Engineer: How does an antibody grip a surface where lysines, arginines and acidic residues crowd around a few hydrophobic side chains? The target is a bacterial four helix bundle protein.

Target sequence: MEENFQFDFEKLKVYQFALDLIDEIFEIYKKLPREYKYSLGDNLLRASLSIANNLAEGSGKRSRIERGRYYRTSSDSTRECISIFNVLKRQKLLEEEKYTELRRDGREITSMIRGLIDSL

Starting antibody Fv: VH: QVQLQESGPGLVKPSQTLSLTCSFSGFSLSNSASTAGWIRQPSGKGLEWLAHINLVGDPYYNPSLKSRLTISKDTSKNQVSLKITSVTAADTAVYFCAHPSSIYLGEWYWGQGTLVTVSS VL: DIQMTQSTSSLSASVGDRVTITCRASQSINNNVNWYQQKPGKAVKLLIYYYPNLQSGVPSRFSGSGSGTDYTLTISSLQQEDFATYFCQQYSSRSWTFGQGTKLEIK

In silico complex, binder last:
């Protein structure tokens, strides 16, 4: 009778997907040249963590309206990550294949969040 | 309650095109977070993934069969369809459609399967 | 493309035995692994999801262990109703690859 999930938000598909994206973003961050790391890199990390954290916090709210607000903030943070990926690509700091995968990931996260909001 | 129902021809002659349809009830494919796909099982053999449409509507195919497969989604009919061209006896199998939930991990819905026999 | 390999196609055991079935991924993967039980003529039943989480309603004698490339399903004390074929599956946005299956036969 062992369950690894201790909190309800950990069973959310989009929450686990967000953690996987954060792992990839850490790998991007580690490879960034110093001149970009403490500007774009730090912003990317903050926005990516916000995706997961708003899902977790929203799941703890009793009100549908409050839950929706946090989930929409998670979606907005996903869009912020996409905007930063666009900048990194223009600076040739992301390969085309990786950039395409990351944009697909962002679309999947926003779609899952919309489905989650609609289920409230 | 989510339910999936496969329908197919039962019997198909070699070299013809096999067409399968999965109809959904209790769930709408117009939801942008919808994923559905096809898996087959020849008698006494294992499960083989054929194709699926991901959360954002992109199709993916088993590479060994890709040239013969076409998956499509018709949201107005709430159906997902699969075509397999140039069938042979090796395509005789029970065909399942499946839908993993976009919200919770561990929610996979399967149809009961439909037998297709390829015989002259 | 990620392949899942179950090297054992058939396994015989007695009621009460501890049974282990292993599935190997062709590359390291992030716990996006399911285990299914299938009885003859039936649809698959999900046992373990997003490795190693136990599905609700599945008896506690079933468990999962492993990570990276090696994923194991264990039945701690085999029961008569556990006679079935067991499949592992990796799933991603790109593919839903299954292992070949392991048939568990009761002596």
């Amino acid at each position: 009778m062992e369950e690894n999930f201790q909190f309800d938000f950990e069973k959310l598909k989009v929450y686990q997907f967000a953690l996987d994206l954060i792992d990839e973003i850490f790998e991007i961050y580690k490879k960034l040249p110093r001149e970009y790391k403490y500007s774009l890199g730090d912003n990317l990390l903050r926005a990516s963590l916000s995706i997961a954290n708003n899902l977790a916090e929203g799941s703890g709210k009793r009100s549908r309206i409050e839950r929706g607000r946090y989930y929409r903030t998670s979606s907005d943070s996903t869009r912020e990550c996409i905007s930063i990926f666009n900048v990194l690509k223009r600076q040739k700091l992301l390969e085309e294949e990786k950039y395409t995968e990351l944009r697909r990931d962002g679309r999947e996260i926003t779609s899952m969040i919309r489905g989650l909001i609609d289920s409230l | 309650q989510v339910q999936l129902q496969e329908s197919g021809p039962g019997l198909v002659k070699p070299s013809q095109t096999l067409s399968l349809t999965c109809s959904f009830s209790g769930f709408s494919l117009s939801n942008s977070a919808s994923t559905a796909g096809w898996i087959r099982q020849p008698s006494g053999k294992g499960l083989e993934w054929l194709a699926h449409i991901n959360l954002v509507g992109d199709p993916y195919y088993n590479p060994s069969l890709k040239s013969r497969l076409t998956i499509s989604k018709d949201t107005s009919k709430n159906q997902v369809s699969l075509k397999i061209t140039s069938v042979t006896a090796a395509d005789t199998a029970v065909y399942f459609c499946a839908h993993p939930s976009s919200i919770y991990l561990g929610e996979w819905y399967w149809g009961q399967g439909t037998l297709v026999t390829v015989s002259s | 493309d990620i392949q899942m390999t179950q090297s054992t196609s058939s396994l015989s055991a007695s009621v009460g035995d501890r049974v282990t079935i292993t599935c190997r991924a062709s590359q390291s993967i992030n716990n996006n692994v399911n285990w299914y039980q299938q009885k003859p003529g039936k649809a698959v039943k999900l046992l373990i999801y997003y490795y190693p989480n136990l599905q609700s309603g599945v008896p506690s004698r079933f468990s999962g262990s492993g990570s990276g490339t090696d994923y194991t399903l264990t039945i701690s004390s085999l029961q008569q109703e556990d006679f079935a074929t067991y499949f592992c599956q990796q799933y991603s946005s790109r593919s839903w690859t299954f292992g070949q299956g392991t048939k568990l036969e009761i002596k």

Analyst: It has to balance packing against the cost of burying charge. All structures and binding effects here are predicted, not measured. Numbering is sequential along each chain.

Engineer: What does heavy-chain Ile103Val do? The isoleucine shares a backbone hydrogen bond with target Lys13.

Analyst: Predicted binding is weaker. Valine keeps that bond and meets target Leu116, so the contacts don't explain the loss.

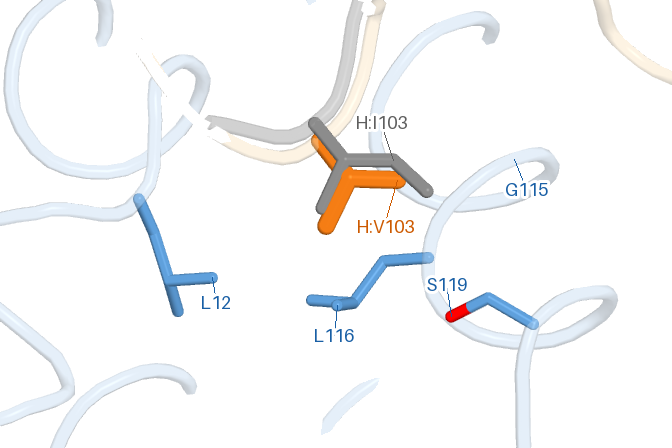
Heavy-chain Ile103Val, old side chain gray and new orange, with target Leu12, Gly115, Leu116 and Ser119 in blue. The close-ups each come from a single predicted structure, whose polar contacts are dashed; only those that persist from model to model count as bonds in the text.

Engineer: And heavy-chain Ala33Ile/Val56Ile/Ser102Leu? Val56 rests against target Arg107 and Glu108; the others only graze the target.

Analyst: Predicted affinity is lower. Ile33 finds no steady partner, Ile56 keeps only Arg107, and Leu102 meets target Met112. The added hydrophobic bulk may suit this polar surface poorly.

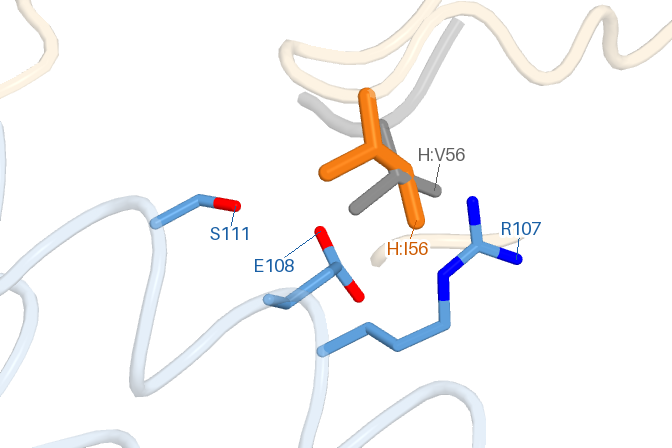
Heavy-chain Val56Ile with target Arg107, Glu108 and Ser111.

Engineer: Take heavy-chain Leu105Trp with light-chain Tyr50Asn/Pro52Gln. Leu105 bonds to target Lys11 backbone to backbone, Tyr50 hydrogen-bonds to target Gln16, and Pro52 touches target Asn4.

Analyst: That is a predicted loss. Trp105 reaches target Phe17, but both bonds disappear and the new light-chain residues make only glancing contact, probably outweighing gains elsewhere.

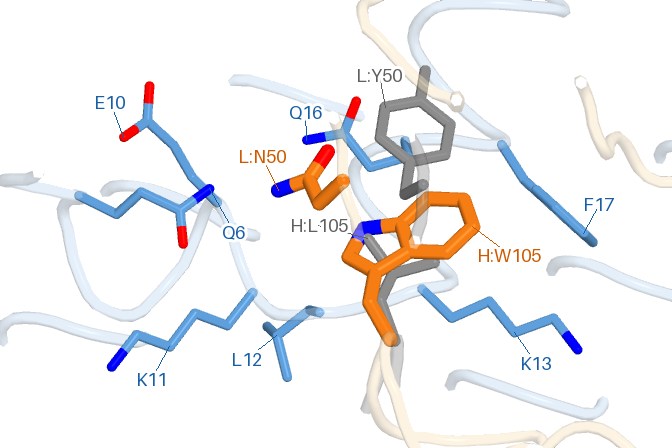
Heavy-chain Leu105Trp and light-chain Tyr50Asn with target Lys11, Gln16 and Phe17.

Engineer: What about light-chain Tyr49Ile? This framework tyrosine leans on target Phe5.

Analyst: Predicted binding is about the same. Isoleucine has no lasting contact, suggesting that this touch on Phe5 is dispensable. The starting design remains the template.

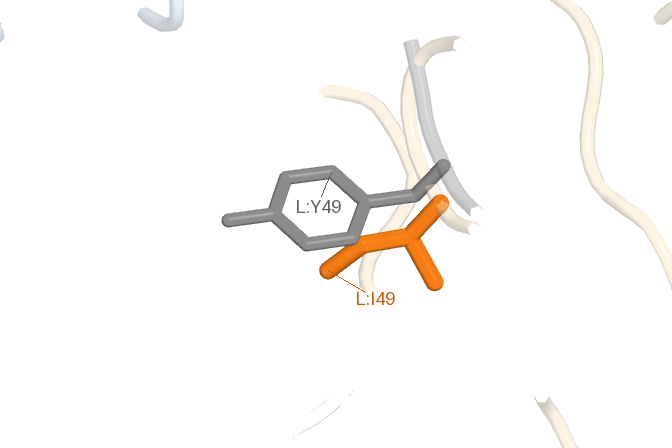
Light-chain Tyr49Ile, old binder overlaid on the new pose, with no target residue near enough to draw.

Engineer: Consider heavy-chain Val56Asp/Ile103Trp with light-chain Ser93Tyr. Val56 and Ile103 have the contacts described; Ser93 has no steady one.

Analyst: This mutant is predicted to bind far worse. Yet Asp56 forms a salt bridge with target Arg107, Trp103 covers target Gly115, Leu116 and Ser119, and Tyr93 hydrogen-bonds to target Asp105. These added contacts leave the loss unexplained.

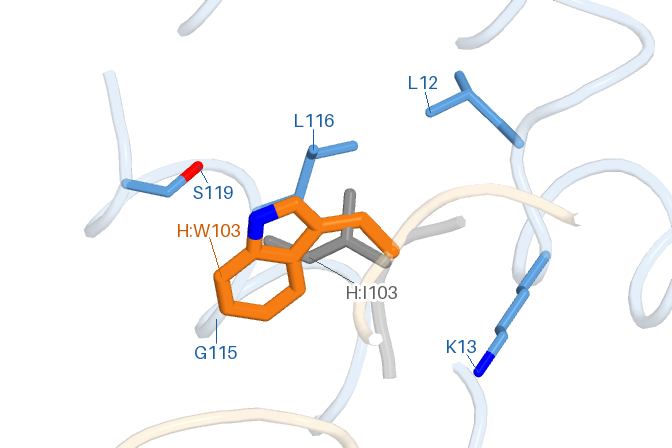
Heavy-chain Ile103Trp with target Gly115, Leu116 and Ser119.

Engineer: And heavy-chain Val56Asn/Gly57Asp/Pro100Asp? Val56 lies against target Arg107 and Glu108, Gly57 lacks a partner, and Pro100 brushes target Lys13.

Analyst: Predicted binding is stronger, and this becomes the template. Asn56 hydrogen-bonds to target Ser111 and the Arg107 backbone, Asp100 forms a salt bridge with Lys13, and Asp57 stays unengaged. Better polar pairing probably helps, though no change is isolated.

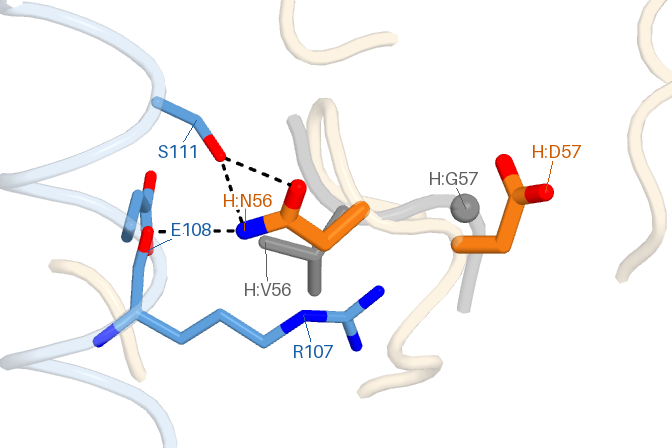
Heavy-chain Val56Asn/Gly57Asp with target Arg107, Glu108 and Ser111.

Engineer: How about heavy-chain Asp58Leu/Ile103Val with light-chain Tyr50Gly? The old residues contact target Arg104, Lys13, and Phe5 plus Gln16, respectively.

Analyst: The predicted loss is large. Leu58 meets target Arg107, Val103 again adds target Leu116, and Gly50 gives up the tyrosine's contacts. Stripping that side chain may compound Ile103Val, already unfavorable alone.

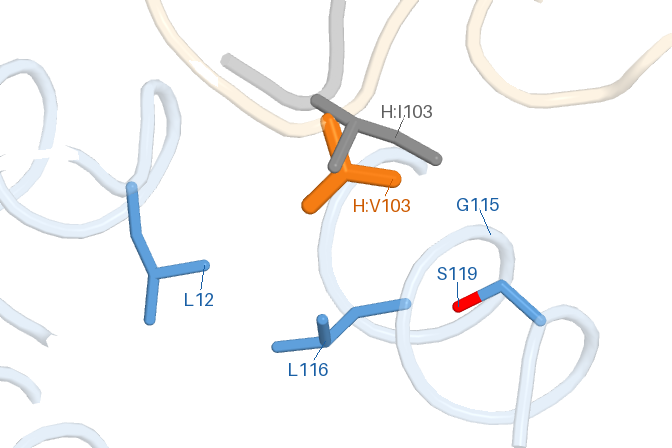
Heavy-chain Ile103Val with target Leu12, Leu116 and Ser119.

Engineer: What does light-chain Tyr49Trp do, replacing the ring against target Phe5?

Analyst: Predicted affinity is higher, so the template takes this change. Trp49 lies against target Lys11, where its broad ring plausibly covers the lysine's hydrocarbon stem. Light-chain Asn32 does lose a hydrogen bond to target Asp20.

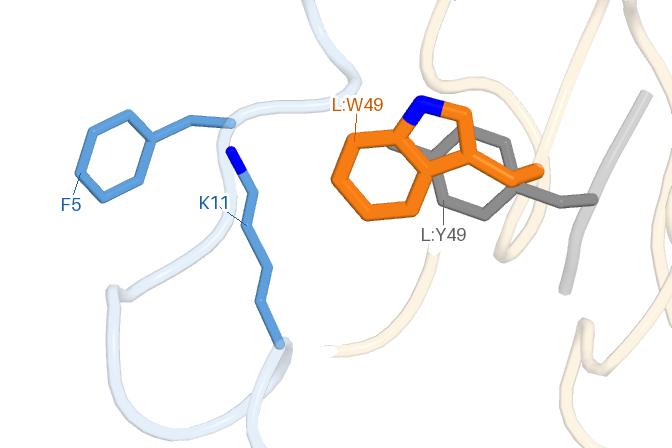
Light-chain Tyr49Trp with target Phe5 and Lys11.

Engineer: Take heavy-chain Ser34Ala/Asn56Pro with light-chain Tyr50Leu. Ser34 has no steady partner, Asn56 bonds to target Arg107 and Ser111, and Tyr50 to target Gln16.

Analyst: It is predicted to bind worse. Ala34 grazes target Lys13, Leu50 touches Gln16 without bonding, and Pro56 loses both hydrogen bonds. Neighboring heavy-chain Leu55 loses its packing too, so proline may distort that loop.

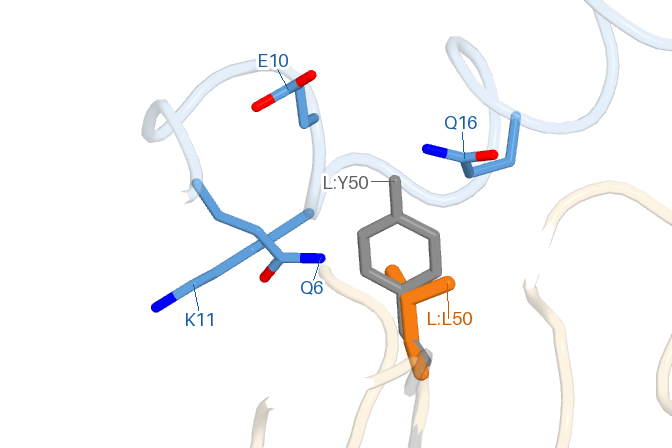
Light-chain Tyr50Leu with target Gln6 and Gln16.

Engineer: And heavy-chain Asn54Val/Tyr60Thr/Leu105Phe? Asn54 touches target Glu108, Tyr60 skims target Arg104 and Glu108, and Leu105 sits among target Lys11, Leu12, Lys13 and Gln16.

Analyst: Predicted binding is much weaker. Phe105 keeps most contacts, but Val54 and Thr60 hold none, the pose shifts, and heavy-chain Leu55 disengages. A loosened CDR-H2 is a likely cause.

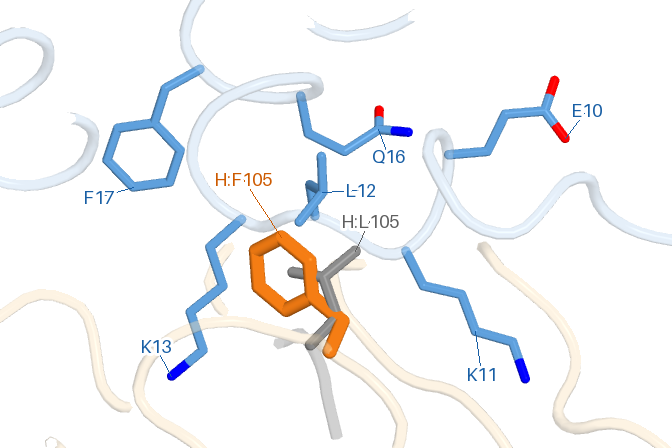
Heavy-chain Leu105Phe with target Lys11, Leu12, Lys13 and Gln16.

Engineer: Consider heavy-chain Tyr60Arg/Leu105Trp with light-chain Asn32Asp. Tyr60 and Leu105 start as just described; Asn32 brushes target Gln16 and Asp20.

Analyst: Predicted affinity is lower. Trp105 keeps the backbone bond to target Lys11. Arg60 gains salt bridges to target Glu101 and Asp105 but approaches target Arg104, while Asp32 sits near Asp20. Repulsion may offset the new attraction.

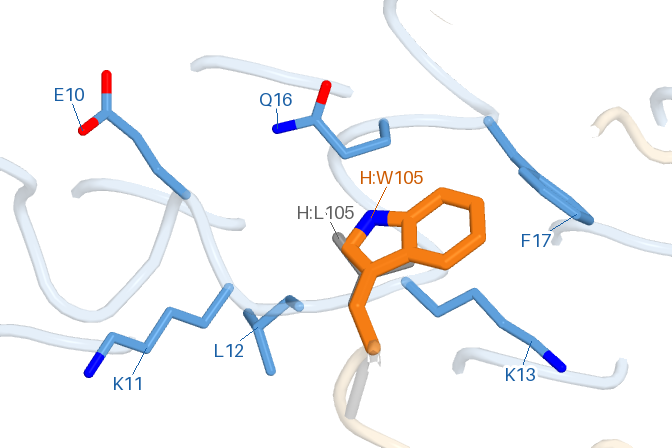
Heavy-chain Leu105Trp with target Lys11, Lys13 and Gln16.

Engineer: What of heavy-chain Leu55Tyr/Tyr104Trp with light-chain Trp49Gln? Leu55 covers target Glu108, Ser111 and Met112; the aromatics touch target Leu12 and Lys11, respectively.

Analyst: A large predicted loss follows. Trp104 adds Lys11, but Gln49 releases it, Tyr55 loses Ser111, and heavy-chain Asn56 loses its hydrogen bonds. Crowding in CDR-H2 and removing Trp49 may both contribute.

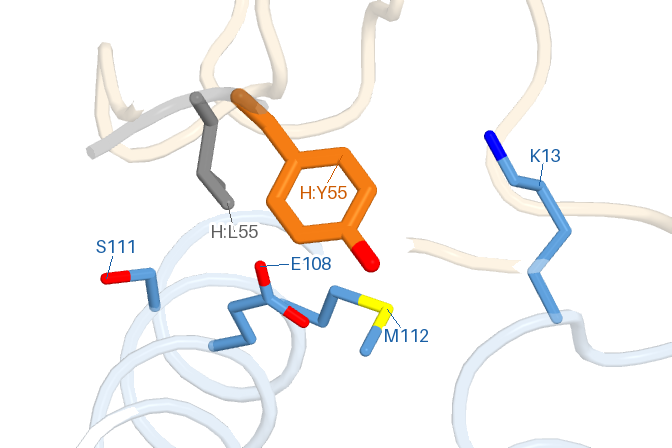
Heavy-chain Leu55Tyr with target Glu108, Ser111 and Met112.

Engineer: And heavy-chain Asn54Tyr/Asp100Gln/Leu105Ser? The old residues supply packing against target Glu108, the salt bridge to target Lys13, and the backbone bond to target Lys11.

Analyst: Predicted affinity is far lower. No reliable binding arrangement emerges, so new contacts are unknown. Disturbing several anchors together is a plausible cause.

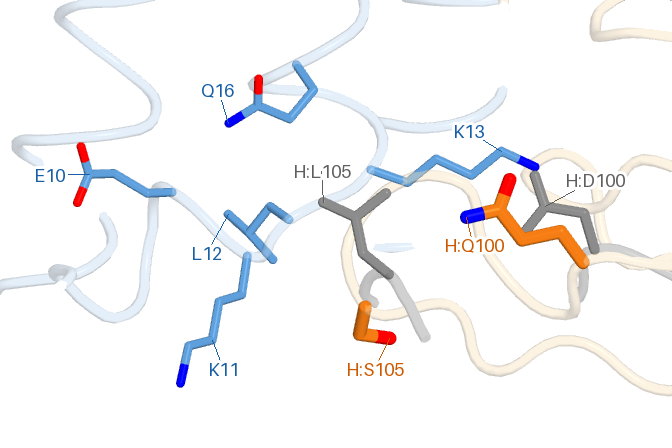
Heavy-chain Asp100Gln/Leu105Ser overlaid on the template's pose, with target Lys11, Lys13 and Gln16.

Engineer: How does heavy-chain Asn56Gln fare? It lengthens the amide that bonds to target Arg107 and Ser111.

Analyst: It is predicted to bind worse. Glutamine keeps both bonds and adds one to target Glu108, but the pose moves and heavy-chain Asn54, Asp58 and Pro59 lose contacts. The extra length probably displaces the loop.

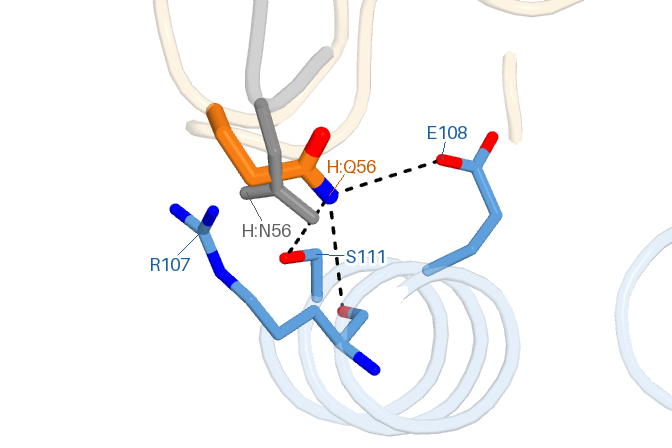
Heavy-chain Asn56Gln with target Arg107, Glu108 and Ser111.

Engineer: Take heavy-chain Ser34Pro/Ser102Asn with light-chain Tyr50Leu. Ser34 is unengaged, Ser102 grazes target Lys13, and Tyr50 touches target Gln6 and bonds to target Gln16.

Analyst: This is a predicted gain and becomes the template. Asn102 and light-chain Tyr91 now hydrogen-bond to Lys13, Leu50 rests against Gln16, and Pro34 has no steady contact. Surrounding the lysine with partners may explain it, though the changes aren't separated.

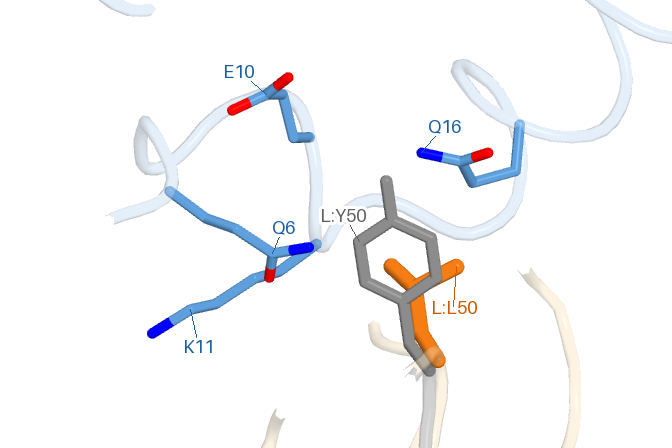
Light-chain Tyr50Leu with target Gln6 and Gln16.

Engineer: Which design is best overall?

Analyst: That one, with predicted binding far stronger than the start. It carries heavy-chain Ser34Pro/Val56Asn/Gly57Asp/Pro100Asp/Ser102Asn and light-chain Tyr49Trp/Tyr50Leu.

Final sequence: VH: QVQLQESGPGLVKPSQTLSLTCSFSGFSLSNSAPTAGWIRQPSGKGLEWLAHINLNDDPYYNPSLKSRLTISKDTSKNQVSLKITSVTAADTAVYFCAHDSNIYLGEWYWGQGTLVTVSS VL: DIQMTQSTSSLSASVGDRVTITCRASQSINNNVNWYQQKPGKAVKLLIWLYPNLQSGVPSRFSGSGSGTDYTLTISSLQQEDFATYFCQQYSSRSWTFGQGTKLEIK

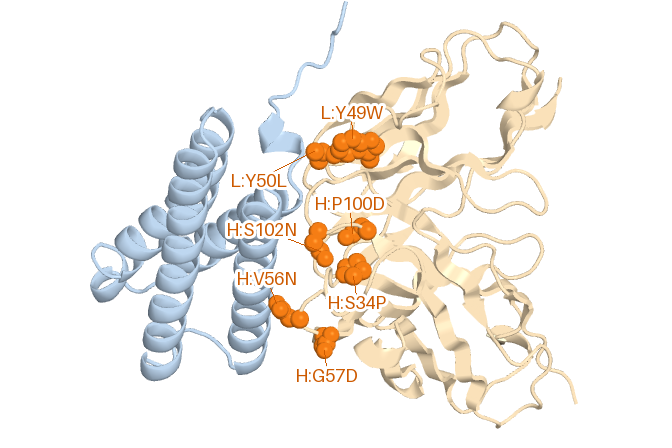
The final complex, target pale blue and binder pale orange, with side chains that differ from the start as orange spheres.

Engineer: So what does this target want?

Analyst: The predictions favor polar partners around target Lys13: a carboxylate at heavy-chain 100, with hydrogen bonds from heavy-chain Thr35 and Asn102 and light-chain Tyr91. Heavy-chain Ile103 and Leu105 hold the backbone of target Lys13 and Lys11, while a broad aromatic at light-chain 49 lies against Lys11. Along target Arg107 to Met112, they favor leucine at heavy-chain 55 and a short amide at 56.

They argue against shortening heavy-chain Ile103 or lengthening Asn56. Less certainly, since those changes come in combinations, they disfavor dislodging CDR-H2, replacing heavy-chain Leu105, putting a small residue at light-chain 50, and bringing like charges together. Extra contacts alone do not ensure stronger predicted binding.